Q: The target is a DUF4269 domain-containing protein from Alphaproteobacteria, possibly just one domain of it.

Target sequence: MTERPTYQEALRRTNLLRILAPFDPHVVGTLPLGLARPGSDIDIVCCATDRSSVATLLWEHFREADDFALYQWSARGRPVVAKLSTYGWPFEIFVSSTPVQDQAGWRHFEVEKRLLTLGGPAFHTAICALRTGGVKTEPAFARALKLEGDPYAVLYDLFSTSDNQLMRS

Starting binder: QEEEEKLIRIARRRDGKWTLTIPKSARSKDPDFAKLISELRRRGVVVIVVDDDDDDDAVKLFTKLAEALLKR

Modelled complex:
Amino acid sequence: MTERPTYQEALRRTNLLRILAPFDPHVVGTLPLGLARPGSDIDIVCCATDRSSVATLLWEHFREADDFALYQWSARGRPVVAKLSTYGWPFEIFVSSTPVQDQAGWRHFEVEKRLLTLGGPAFHTAICALRTGGVKTEPAFARALKLEGDPYAVLYDLFSTSDNQLMRS
Amino acid sequence: QEEEEKLIRIARRRDGKWTLTIPKSARSKDPDFAKLISELRRRGVVVIVVDDDDDDDAVKLFTKLAEALLKR
């Protein structure tokens, strides 16, 4: 079985962050959080007013990559999503007209990162155990914090909560 | 949630051919629709037309992707 590079090396080899530099790209998802599982994607969020031009740019660079696909959502601002596989890693690039700091993917990532930092190794272990049991990431965080309601909405709302208030959780 | 909310899709098949899934409404909004579809099919692109809720943004993306496929 051929070993694939680290996700950081794969990112570098694609040159994706440089290609997307005009569009405020950020790597998010479970890999930079240290929560990845064997099938985890390299997830990138970015922002562009002209999403079709970004779609064309990604096609021009990556059309020969395995499993290359582009599609547009019908709702929620109609973001464009690109998927591709290269260097043994699946990639997903999310292109929205919403500023990255206001995107759910970014806000969930930032809250999760802050919580893992504040909760330390014990909290990290608790999240991993829930995920091994089949619980998705945001529900795992909500359950570990004993928060009620829709996990995705609840974590989104924690983005504006101070570290002191998060520690009381 | 991803699949039922998709309006436009371009993907590479295992046999190397491209599939372009487009909204039916593009026919009424793009005066060159029939010509573009015919040329795409002539070049080996699998074109699938699906029912949709009338969407101007989908037509813009269709045009850009069709042009990109024809340039390759």

How does this minibinder sit?

A: It has no reliably predicted position on the target. All structures and binding outcomes here are computed, and none is measured in an assay.

Q: The first trial is L65E, in the binder's third helix, where Leu65 has no dependable contacts. Would this variant be predicted to bind less well than the start?

A: Yes, less well. It still finds no settled pose, so contacts cannot explain why. The start remains the running best.

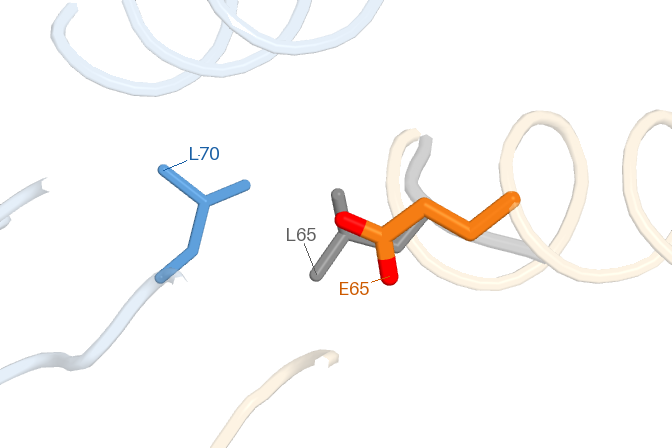
L65E near target Leu70, with the old side chain gray, the new one orange and target residues blue. Only one of the repeated predictions is pictured each time, with dashes for its possible hydrogen bonds; a bond that most other predictions lack is treated as absent in the text.

Q: Ala11, in the binder's first strand, also has no defined partner. How does A11L look for binding?

A: Very promising: predicted binding improves greatly, making this the running best. Leu11 packs against target Trp59 and Leu70, and its backbone hydrogen-bonds to that of Leu70. The larger hydrophobic side chain probably anchors the binder's strand alongside the target's.

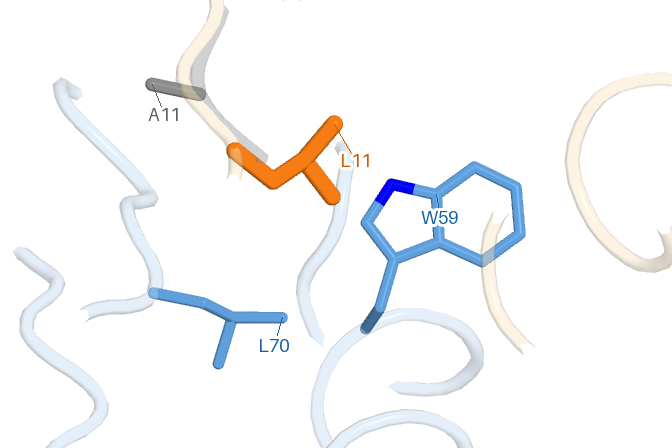
A11L with target Trp59 and Leu70, the old binder overlaid on the new pose.

Q: The binder's last residue, Arg72, rests on target Trp59. Is the R72L variant predicted to be stronger or weaker than the running best?

A: Neither; it binds about equivalently and is not kept. Leucine touches target Trp59 and Arg63, so the positive charge seems dispensable.

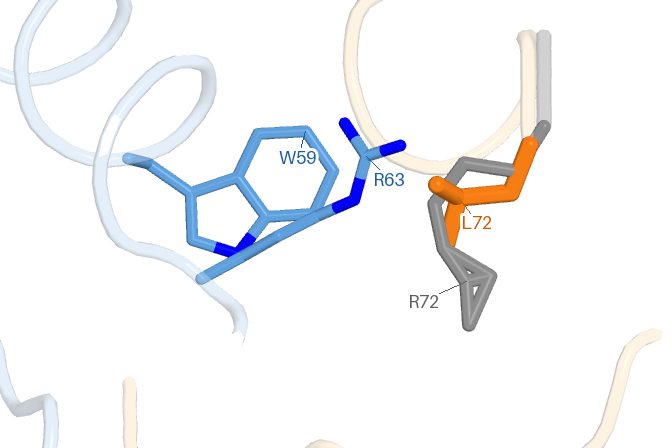
R72L with target Trp59 and Arg63.

Q: Lys60, in the binder's third helix, forms a salt bridge with target Asp50. Would K60T be expected to bind less well?

A: No, about as well, and the running best stands. Threonine only grazes target Ser52, suggesting that the lost bridge contributes little.

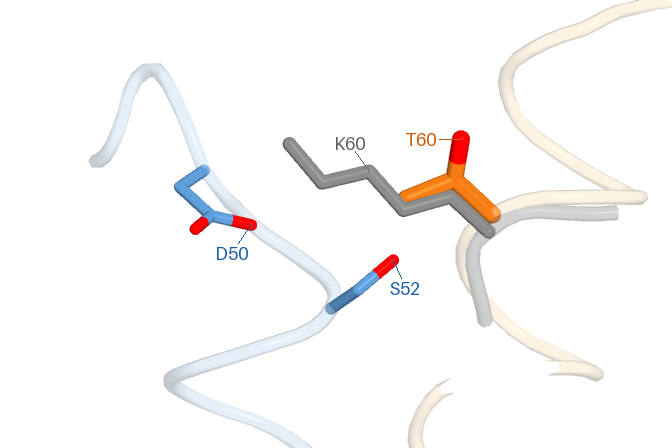
K60T with target Asp50 and Ser52.

Q: Binder loop residue Glu5 brushes target Trp73, while Leu7 in the first strand packs against target Tyr71, Trp73 and Val81. How does E5R with L7F look?

A: Poor; predicted binding deteriorates, and both are dropped. Arg5 leans on target Trp73. Phe7 keeps the aromatic partners but loses Val81, and binder Lys60 loses its salt bridge. The rigid ring may fit less well, but either mutation could be responsible.

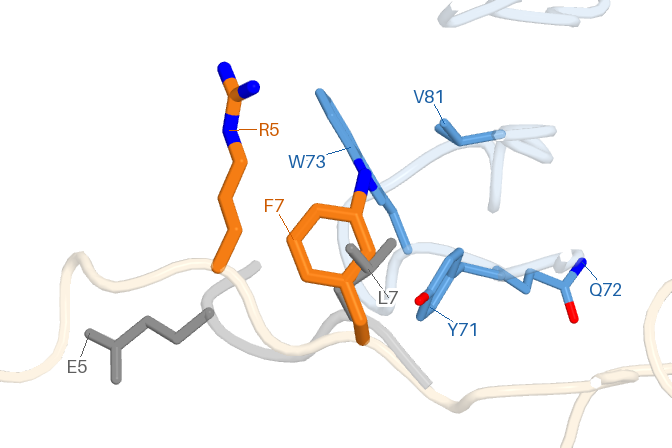
L7F and E5R with target Tyr71, Gln72, Trp73 and Val81.

Q: Lys64, in the binder's third helix, forms a salt bridge with target Asp50, touches Ser52 and hydrogen-bonds to Ser53. Does K64E give a stronger or weaker predicted binder?

A: Neither, so it is set aside. Glutamate keeps target Ser52 and bonds to the Ser53 backbone, but lies near the like charge of Asp50. Tolerating this reversal suggests that charge matters little here.

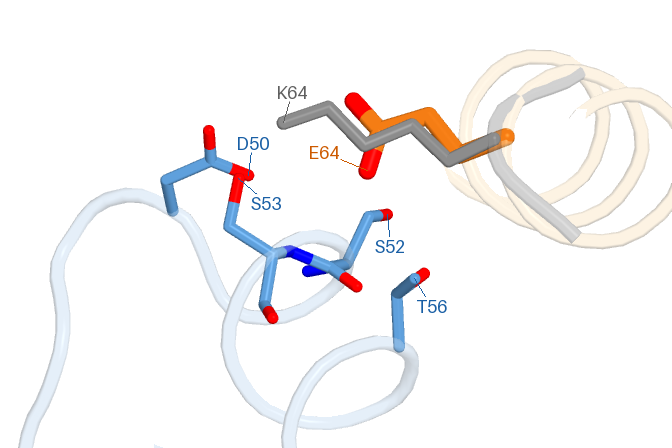
K64E with target Asp50, Ser52, Ser53 and Thr56.

Q: Trp18, in the binder's second strand, lies against target Trp59, Arg63 and Phe68. Would W18Q bind less well in the prediction?

A: Yes, far less well, and it is discarded. The binder no longer has a dependable pose. A smaller, polar glutamine presumably cannot replace the broad ring covering this largely aromatic patch.

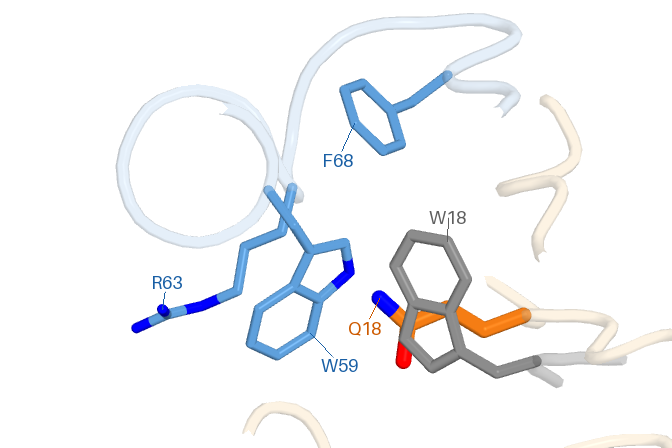
W18Q with target Trp59, Arg63 and Phe68.

Q: In the binder's third helix, Asp57 forms a salt bridge with target Arg51, and Leu69 packs on target Trp59. How does D57G with L69Q look?

A: Very poor; predicted binding falls sharply, the pose becomes uncertain, and neither is kept. Glycine removes a charge and can loosen a helix, while glutamine makes a hydrophobic contact polar. Their effects cannot be separated here.

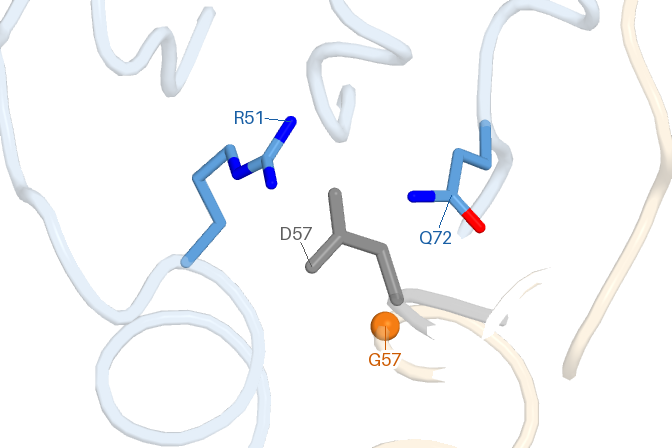
D57G with target Arg51 and Gln72.

Q: Binder Leu11 holds target Trp59 and Leu70, and Lys64 meets target Asp50, Ser52 and Ser53. Is L11F with K64Y predicted to be stronger or weaker?

A: Weaker, so the running best stays. Phe11 touches target Ala69 instead, losing the backbone bond to Leu70. Tyr64 packs on target Thr56 and hydrogen-bonds to Glu60. Backbone bonds also rearrange around target Gln72 and Ser74. Losing the leucine anchor is a plausible cause, though neither mutation is isolated.

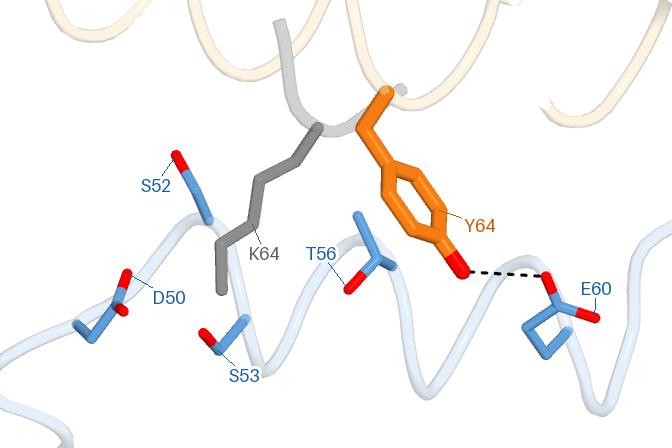
K64Y with target Asp50, Ser52, Ser53, Thr56 and Glu60.

Q: In the binder's loops, Glu3 skims target Ser74, and Asp55 packs against target Arg78 in a salt bridge. Would E3R with D55E be expected to bind less well?

A: No, about as well; neither is adopted. Both new residues lack persistent target contacts, so the original interactions appear to be peripheral.

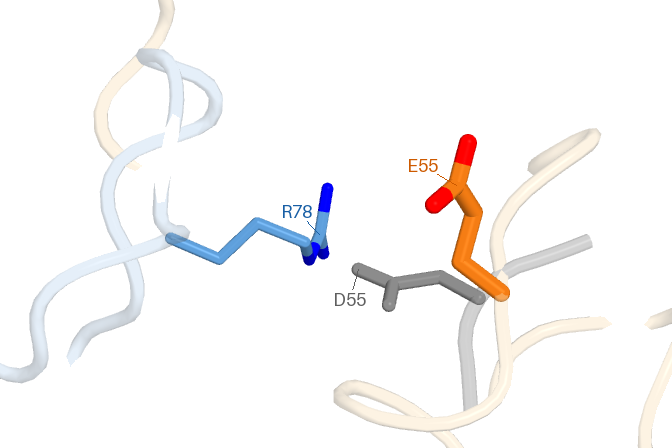
D55E with target Arg78.

Q: Arg9, in the binder's first strand, lies on target Tyr71. How does R9F look?

A: Poor; computed binding declines, and it is dropped. Phe9 packs against target Leu70, Tyr71 and Gln72 and makes a backbone bond with Gln72. But the pose shifts: binder Ile10 loses its backbone bond to target Leu70, and binder Asp32 approaches the like charge of target Asp50. Disturbed strand pairing probably outweighs the added packing.

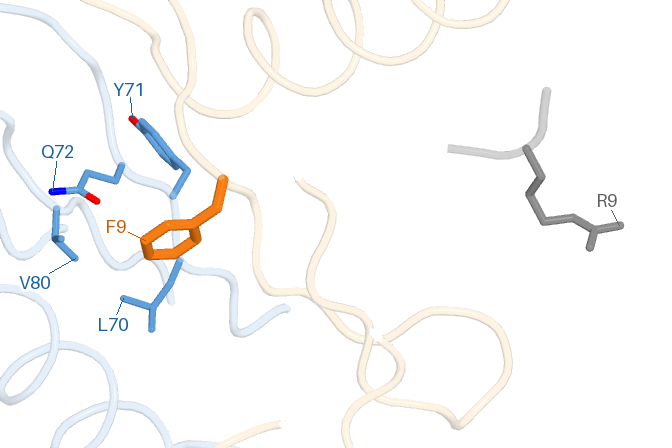
R9F with target Leu70, Tyr71, Gln72 and Val80, the old binder overlaid on the new pose.

Q: Binder Lys64 still meets target Asp50, Ser52 and Ser53. Is K64S a stronger or weaker predicted binder?

A: Stronger, and it becomes the running best. Serine retains only the contact with target Ser52, and binder Arg13 loses a salt bridge to target Glu64. These losses do not explain the gain. Since glutamate makes little difference here, small size may matter more than charge.

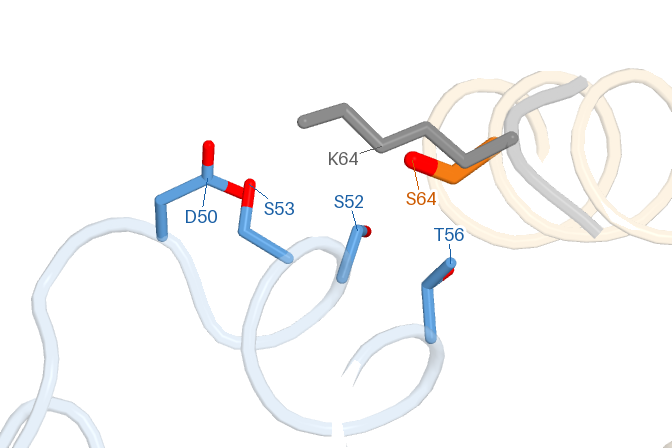
K64S with target Asp50, Ser52, Ser53 and Thr56.

Q: Ile10, in the binder's first strand, makes a backbone bond with target Leu70 and packs on Leu70, Tyr71 and Gln72. Would I10L be predicted to bind less well?

A: Yes, less well, so isoleucine stays. Leucine keeps the same partners, while binder Arg12 gains target Ala69 and binder Glu5 loses target Ala75. The contacts give no clear cause, though isoleucine's branching near the backbone generally suits strands better.

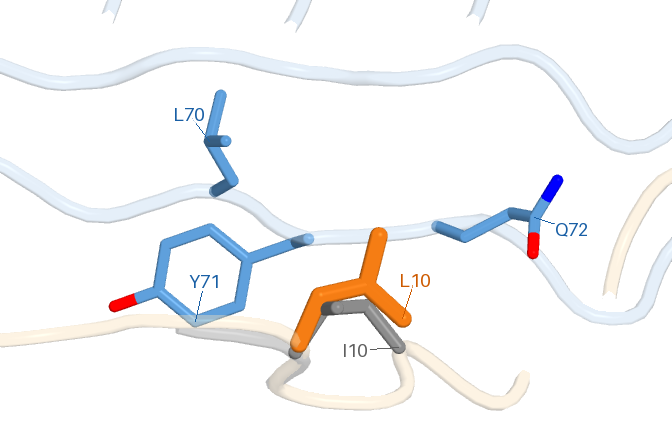
I10L with target Leu70, Tyr71 and Gln72.

Q: Binder Arg72 still rests on target Trp59. How does R72Y look?

A: Promising: predicted binding improves, giving a new running best. Tyrosine packs against target Trp59 and Arg63, and binder Arg12 picks up target Ala69. Leucine at 72 reaches the same pair without benefit, so the flat aromatic ring may be what helps.

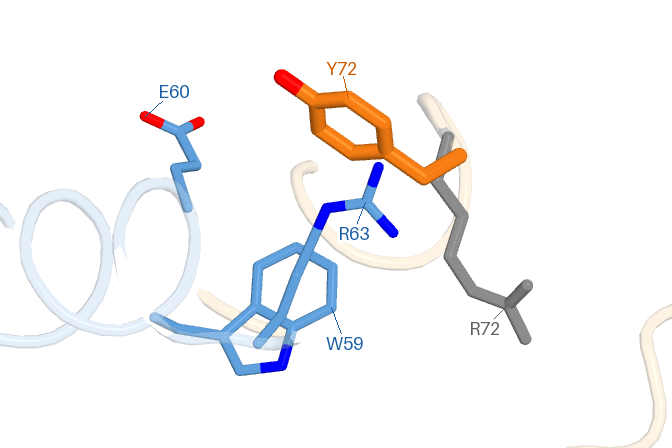
R72Y with target Trp59, Glu60 and Arg63.

Q: With binder Arg9 lying on target Tyr71, is R9V expected to be stronger or weaker?

A: Weaker, and it is not kept. Valine loses target Tyr71 and makes a backbone bond with Gln72. Despite new contacts from the binder's third helix and tail, Ile10 again loses its backbone bond to target Leu70. Both replacements suggest that arginine helps keep the strands aligned.

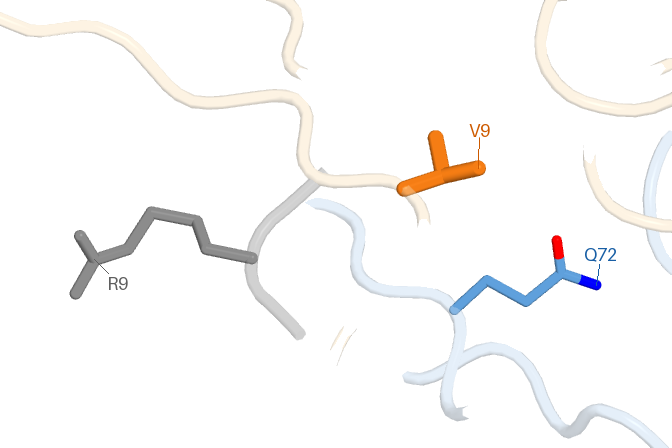
R9V with target Gln72, the old binder overlaid on the new pose.

Q: Binder Glu5 now packs on target Trp73 and Ala75, and Asp57 pairs with target Arg51. Would E5N with D57E be predicted to bind less well?

A: No, it would bind better, and both are kept. Asn5 retains the packing and hydrogen-bonds to the backbone of target Ser74 and Ala75. The longer Glu57 preserves the salt bridge and reaches target Arg78, while binder Leu65 gains target Thr56. Either mutation, or both, could account for the gain.

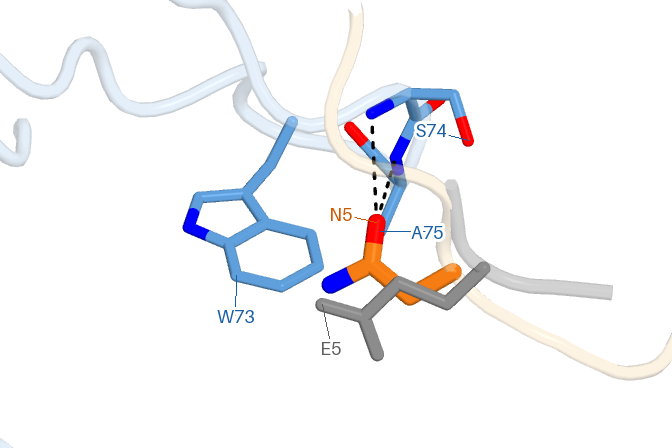
E5N with target Trp73, Ser74 and Ala75.

Q: Which design is best overall?

A: The one carrying A11L, K64S, R72Y, E5N and D57E. It has a confidently modelled interface and is predicted to bind far better than the start.

Final binder: QEEENKLIRILRRRDGKWTLTIPKSARSKDPDFAKLISELRRRGVVVIVVDDDDDDEAVKLFTSLAEALLKY

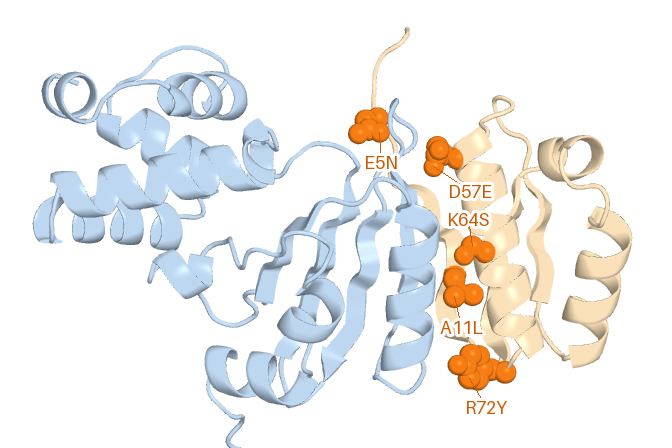
The final complex, with the target pale blue, the binder pale orange and side chains that differ from the start as orange spheres.

Q: What does this target want from a binder?

A: The predictions favor a strand paired with the target's, with binder residues 6, 8, 10 and 11 making backbone bonds to target Ser74, Gln72 and Leu70. Along it, they prefer arginine at 9, isoleucine at 10 and leucine at 11, with Leu7 covering target Tyr71 and Trp73.

They also favor hydrophobic and aromatic cover for target Trp59, supplied by binder Leu11, Trp18, Ala68, Leu69 and Tyr72. Position 64 does best with a small serine, which in the final model hydrogen-bonds to target Thr56. Binder Asn5 and Glu57 are favored as a pair, offering an amide to the target's loop backbone and an acid to its Arg51.

The predictions argue against polar replacements around target Trp59 and against substitutions that disturb strand pairing, even when they add contacts. Salt bridges to target Asp50 and Arg78 appear optional.